The target is an anti-sigma factor antagonist from Eubacteriales, possibly a single domain of the full protein.

Its sequence is: MNILKVKDKDCMTIALEGRLDTVTAPEMVETVKELDCKELVVDLEKLEYISSAGLRALLVCKKAADQCGASFCVKNPTQPVFEVMRMSGFDKVLTIQRD

The starting design, a 74-residue helical minibinder, is: MSREEVQRAMRRIAARLQRLMNRFQREGKSPETARIIATAIARGRRLVREGPMPREIAEIRQVLLDYFEDLLNQ

The two are predicted to dock like this:
């Protein structure tokens, strides 16, 4: 899994590529341990797969944003990832933006 | 897990989500969170009634339940 972090002013964007699962989720969680921004965006455009551990990692990121007073959103999940979120109800917990 | 085992797990999770929603409402916490939990309950009931149920769906729903429990205990 590839993680690209880009901070522009007060907006932190974390772009994920590949798979977010039990093996890769710890790396994602580490990226937000000392979060300092007004907006956190997790870009899923290139994410091909997400597991339950991956969804838990997204919730950890949302919690980190809440704790530092930042807004949180998930951008452009691929169709298979979006369907998993929608079927389970995660689309109501995680703000999802689709272009 | 067998289909029956998944269905049983999903029903247990739905029952726990219902109790959490009731606690959020009773304790005057976030009405938005209570509405979100209600939506999650409805979607889970639809999956149990109509299928199909993807692999990991019960595990994924457990993650959501744990998240709401954490919110309530803060």
């Amino acid at each position: 899994m590839n993680i690209l972090k880009v901070k522009d002013k007060d907006c932190m964007t974390i772009a994920l590529e590949g798979r977010l699962d039990t093996v890769t989720a710890p790396e994602m969680v580490e990226t937000v341990k000392e979060l300092d921004c007004k907006e956190l965006v997790v870009d899923l455009e290139k994410l091909e797969y997400i597991s339950s551990a991956g969804l838990r990692a997204l919730l950890v990121c949302k919690k980190a944003a809440d704790q530092c007073g930042a807004s949180f959103c998930v951008k452009n999940p691929t169709q298979p990832v979006f369907e998993v979120m929608r079927m389970s109800g995660f689309d109501k917990v995680l703000t999802i933006q689709r272009d | 897990m067998s289909r029956e085992e998944v269905q049983r797990a999903m029903r247990r999770i739905a029952a726990r989500l219902q109790r959490l929603m009731n606690r959020f409402q009773r304790e005057g916490k976030s009405p938005e969170t209570a509405r979100i939990i209600a939506t999650a309950i409805a979607r889970g009931r639809r999956l149990v009634r109509e299928g199909p149920m993807p692999r990991e769906i019960a595990e994924i729903r457990q993650v959501l339940l744990d998240y709401f429990e954490d919110l309530l205990n803060q």

The site on the target joins a helix carrying S52, L55, R56 and L59 to a stretch running from R86 to V93, where nonpolar M87, F90 and V93 lie among charged R86, D91 and K92. The binder initially meets it with its second and third helices. Every structure and binding effect here is a computer prediction, with nothing measured. Each step applies one or two swaps to the best design so far and is judged against it.

What happens when V63Y and Y67F go into the binder's third helix together? A large loss is predicted. Originally V63 rests against target S52, R56 and F90, and Y67 against target L59 and V93. One swap adds bulk and the other removes a hydroxyl, but the variant has no reliable placement on the target, so their effects cannot be separated.

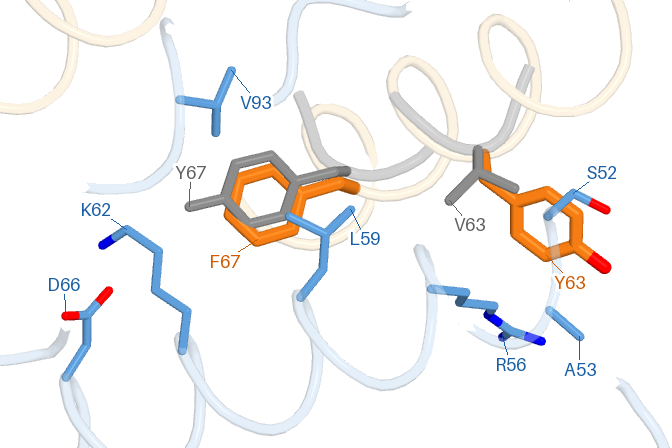
V63Y and Y67F near target S52, R56, L59 and V93, with old side chains gray, new ones orange and target residues blue. In every panel, a dashed line is a polar contact in that particular model; the text counts only contacts that most of the models share.

How about R43Q in the second helix, with P54L in the following loop? The pair is predicted to diminish binding sharply. R43 hydrogen-bonds to the backbone of target R86 and forms a salt bridge with D91, though it also sits near the like-charged K92. Neutral glutamine only grazes this region, and L54 lacks the proline's contact with target M87. Binder E56 and I57 lose contacts too, so neither swap can be singled out.

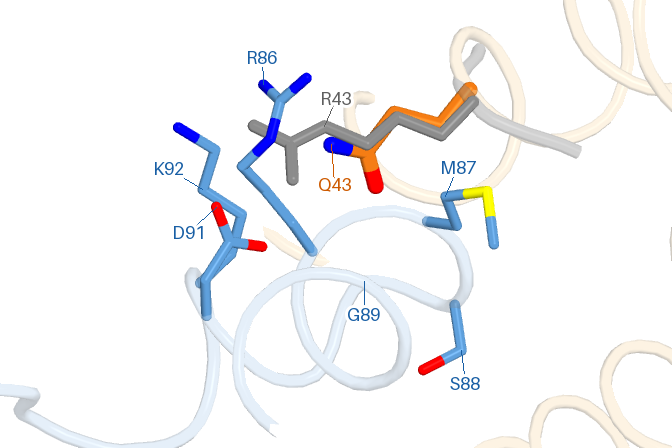
R43Q beside target R86, D91 and K92.

Does L71V, late in the third helix, make a difference? It is predicted to be deleterious. Neither side chain holds a steady contact with the target, so the interface offers no explanation. Valine is smaller and less at home in a helix, which may unsettle the binder itself.

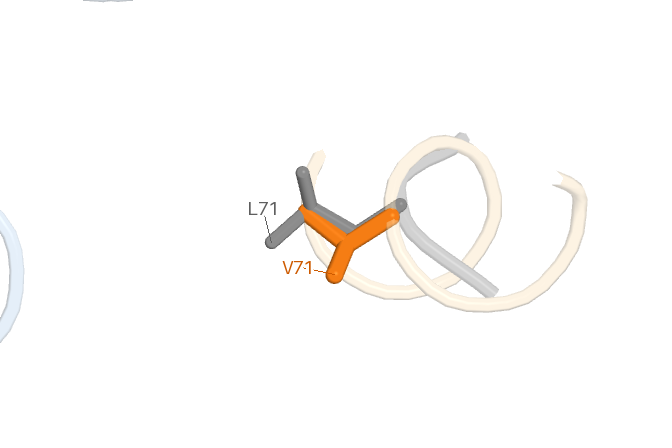
L71V, with no target residue close enough to draw.

What does K29R do in the loop after the first helix? The swap is predicted to be neutral. It keeps the positive charge, and neither residue engages the target. The starting design remains the best so far.

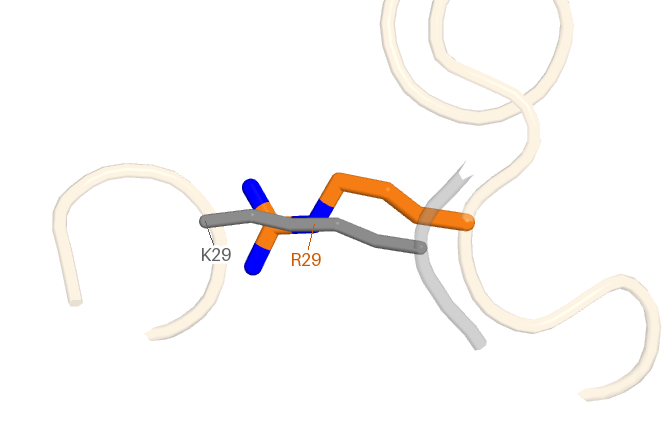
K29R, with no target residue in range.

Suppose I36F in the second helix is combined with E59D in the third? Together they are predicted to weaken binding greatly. I36 leans on target K92, and phenylalanine reaches V93 as well, while binder position 59 only brushes target S52 with either acid. These contacts do not account for the loss. The ring may fit awkwardly, or aspartate may destabilize the helix.

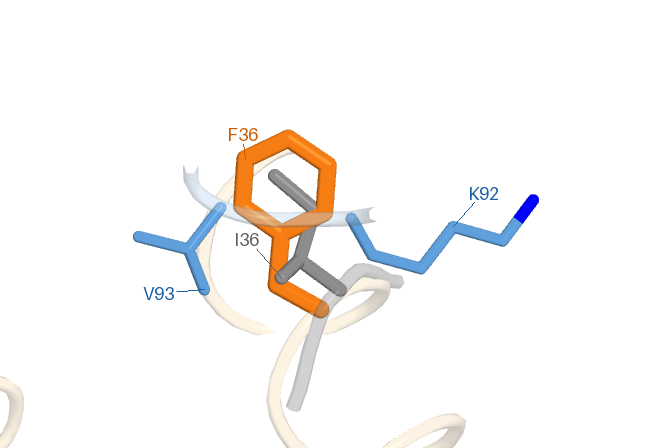
I36F next to target K92 and V93.

What follows from E56S, at the start of the third helix? The prediction is a large loss. E56 lies against target S51 and hydrogen-bonds to the backbone of S52, whereas the serine variant finds no dependable pose. Glutamate can reach out and accept hydrogen bonds near the beginning of a target helix, and serine is probably too short for that job.

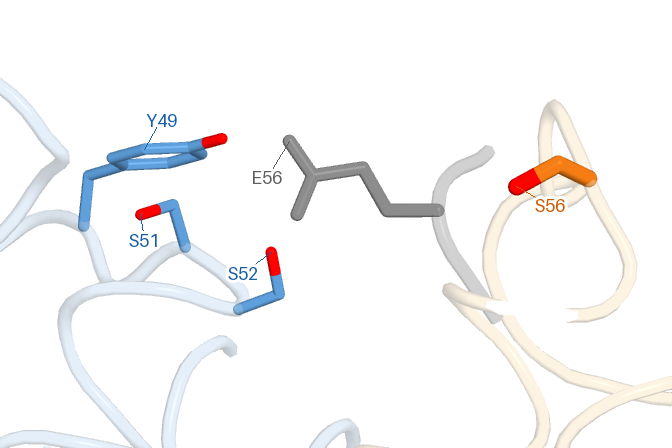
E56S laid onto the earlier design's pose, near target Y49, S51 and S52.

How does V63Y fare on its own? It is predicted to be strongly deleterious. Tyrosine still meets target S52 and R56 but loses valine's contact with F90. The salt bridge from binder D66 to target R56 also disappears, as does the contact of binder P54 with target M87. The ring is probably too large for this space, and it could be enough to explain the first step.

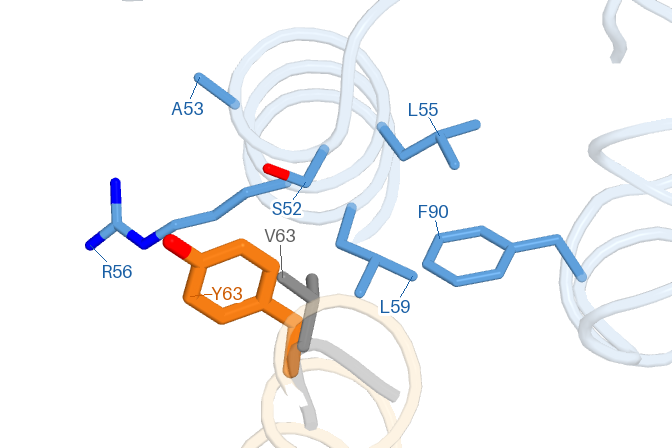
V63Y among target S52, L55, R56 and F90.

What if L47G removes a side chain from the second helix? Binding is predicted to weaken markedly. Leucine covers target M87, which glycine scarcely reaches. Binder I57 picks up M87, but I36, P54 and E56 all lose contacts. Glycine probably both removes nonpolar packing and loosens the helix.

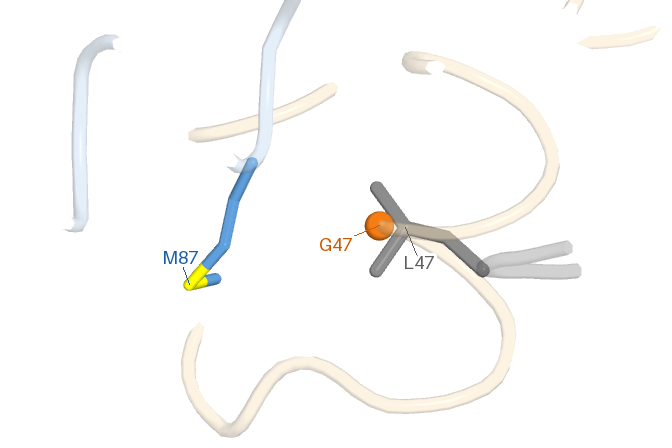
L47G beside target M87.

What comes of Y67L in the third helix? A steep loss is predicted. Tyrosine spans target L59 and V93, and with leucine the binder has no trustworthy placement. Being nonpolar is apparently not enough here: the position may need tyrosine's reach, its flat ring or its hydroxyl.

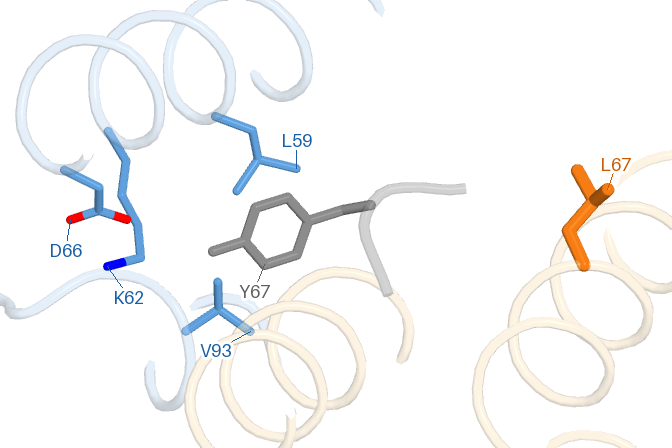
Y67L laid onto the earlier design's pose, near target L59, K62 and V93.

Does Q74N at the binder's last residue matter? Binding is predicted to stay about the same. Glutamine just skims target K63, and the shorter asparagine makes no lasting contact. A salt bridge appears between binder D70 and target K63 without any evident benefit, and the swap is not kept.

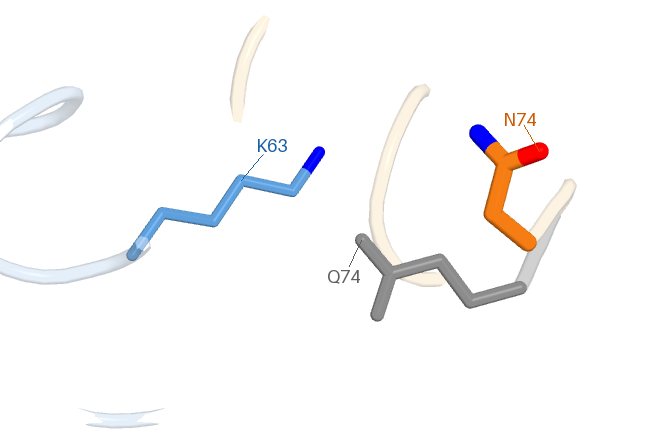
Q74N near target K63.

What happens with L64W and Y67V together in the third helix? They are predicted to diminish binding severely. L64 sits on target F90 and V93, with Y67 alongside on L59 and V93, and the variant cannot be placed with confidence. Tryptophan may crowd the patch, while valine, like leucine before it, may fail to replace tyrosine. Either could be responsible.

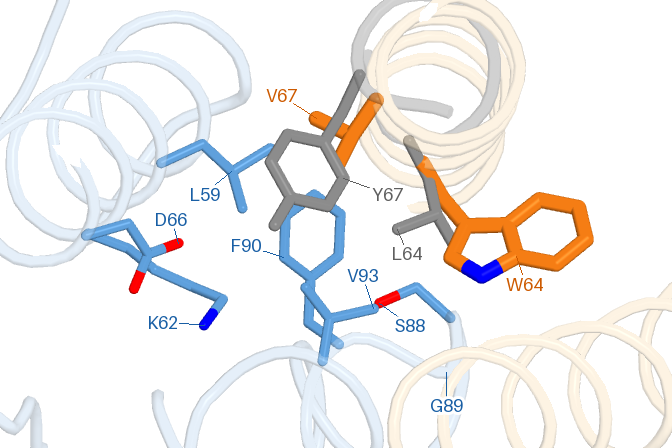
L64W and Y67V laid onto the earlier design's pose, near target L59, F90 and V93.

And P54T, in the loop before the third helix? This is a predicted gain, and it becomes the best design so far. Threonine gives up the proline's contact with target M87, but binder P52 takes that over, and R43 now lies against target G89. Leucine at position 54 also lost M87, so that contact alone is unlikely to explain the second step. Small, polar threonine may let the loop settle more favorably.

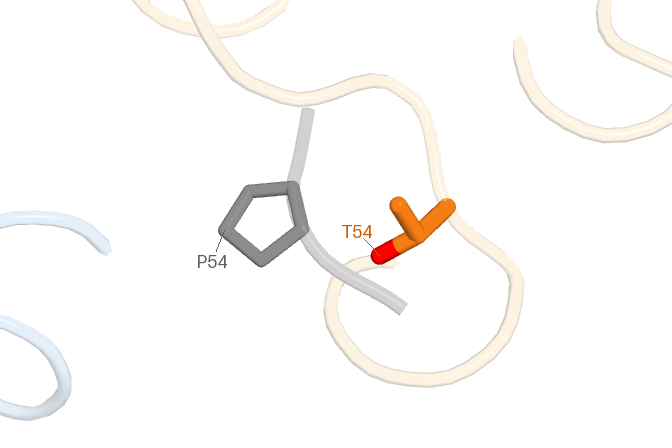
P54T with the old binder laid onto the new pose and no target residue close enough to draw.

With T54 in place, what does M10R do in the first helix? It is predicted to weaken binding. Neither residue makes steady contact with the target, although contacts shuffle elsewhere, with binder I36 leaving target K92 and R43 moving against it. The cause is unclear, but a charge in place of methionine may disturb packing among the binder's helices.

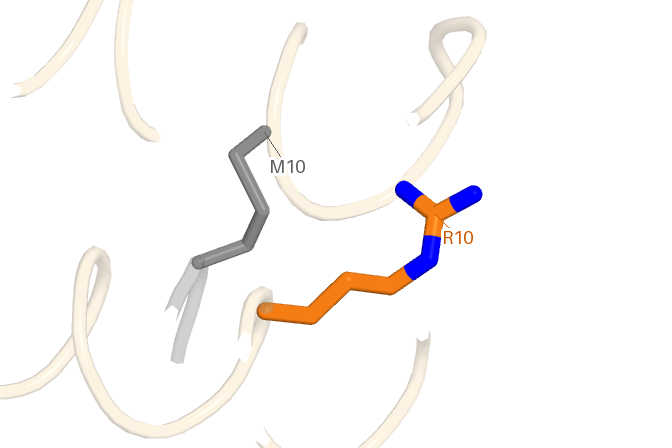
M10R, with no target residue in range.

What about T33I in the second helix, with I57M in the third? The pair is predicted to boost binding, and both swaps are carried forward. Position 33 stays clear of the target. I57 only grazes target S88 in the best design so far, whereas the longer, flexible methionine settles against both M87 and S88. That is a plausible source of the gain, though T33I may contribute through the fold.

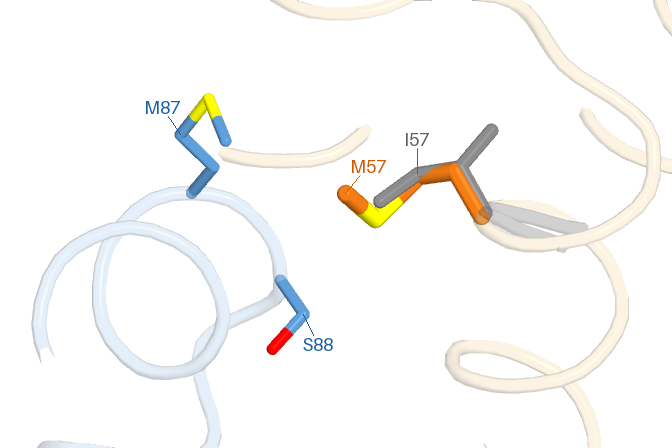
I57M beside target M87 and S88.

Does Q7E in the first helix change anything? It is predicted to be neutral and is left behind. Neither glutamine nor glutamate has a steady target contact in this pose, so the added charge presumably has little to act on.

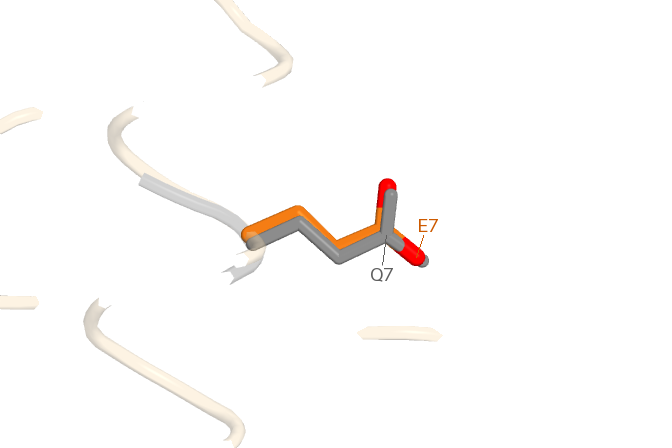
Q7E, with no target residue near enough to show.

What happens when R43E reverses a charge on the second helix? The swap is predicted to be beneficial, giving a new best design so far. Glutamate drops arginine's bonds to target R86 and D91, and the binder shifts. Its I36 and T39 leave target K92 while its first helix moves in: Q7 meets target M87, and R11 takes over both the hydrogen bond to the R86 backbone and the salt bridge with D91.

Glutamine at position 43, tried alongside P54L, stayed at the fringe of this patch. Repulsion between glutamate and target D91 may be what tips the binder into another arrangement, with a different arginine serving the same partners.

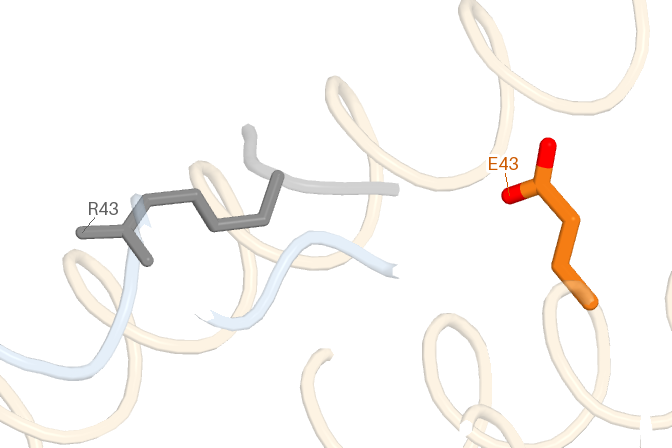
R43E with the old binder laid onto the new pose and no target residue in range.

In this pose, what does Q18W do on the first helix? No real change is predicted. Glutamine already touches target V93, tryptophan adds K62, and binder V63 regains target F90. The extra contact brings no apparent advantage, perhaps because it lies at the edge of the site, and Q18 stays.

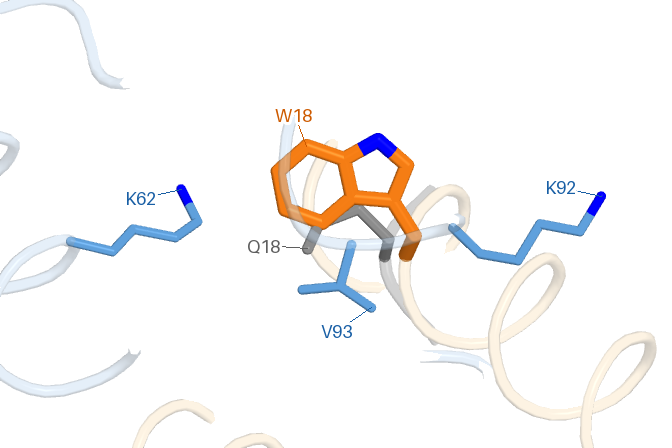
Q18W near target K62, K92 and V93.

What if R11Q in the first helix is paired with L64Q in the third? A large loss is predicted. Q11 keeps neither arginine's backbone hydrogen bond to target R86 nor its salt bridge with D91. L64 covers target G89, F90 and V93, but polar Q64 retains only F90. The pose shifts, and binder Q7 and A14 lose their contacts. Both polar anchoring and nonpolar packing probably suffer, in unknown shares.

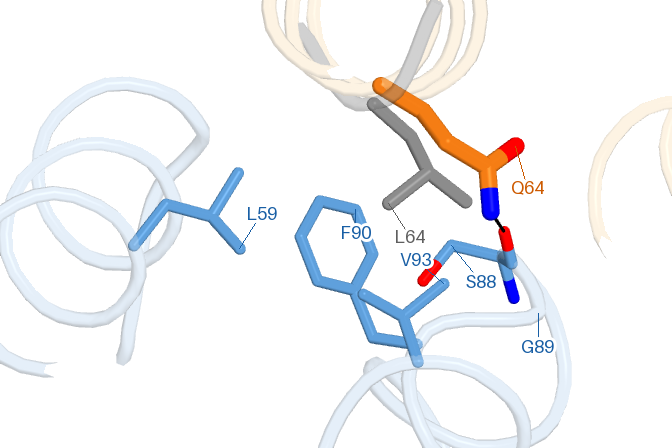
L64Q among target G89, F90 and V93.

The best design overall comes from the R43E step and carries T33I, R43E, P54T and I57M. It is predicted to bind far better than the start, with a confidently modelled interface.

Its sequence is: MSREEVQRAMRRIAARLQRLMNRFQREGKSPEIARIIATAIAEGRRLVREGPMTREMAEIRQVLLDYFEDLLNQ

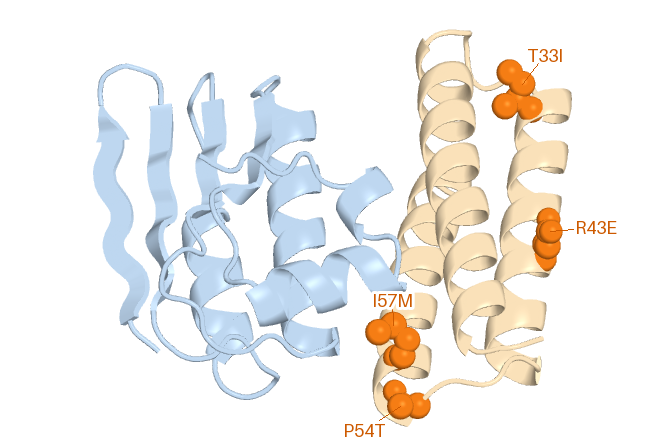
The whole final complex, with the target pale blue, the binder pale orange and side chains that differ from the start as orange spheres.

For this target, the predictions favor a binder helix that lays well-sized nonpolar side chains across the site. In the final design, M57 covers target M87 and S88, I60 meets L55 and F90, and compact V63 fits against S52 and R56. Binder L64 lies over target G89, F90 and V93, with F68 also on V93. Tyrosine is favored at binder position 67, where it packs against target L59, K63 and V93 and hydrogen-bonds to K62.

Around that core, the predictions favor long polar side chains. Binder E56 ends up hydrogen-bonded to target Y49, and R61 to the backbone of M87. An arginine serves the target's R86 backbone and D91, from position 11 once position 43 is glutamate. Nearby, the binder's small A14 and A15 lie against target K92.

The predictions argue against tyrosine at binder position 63, leucine at 67 and serine at 56, and, less firmly because the swaps came in pairs, against a bulky or polar residue at 64. They also disfavor L47G, L71V and M10R, which may harm the binder's own structure. Extra contacts at the rim bring no predicted gain by themselves.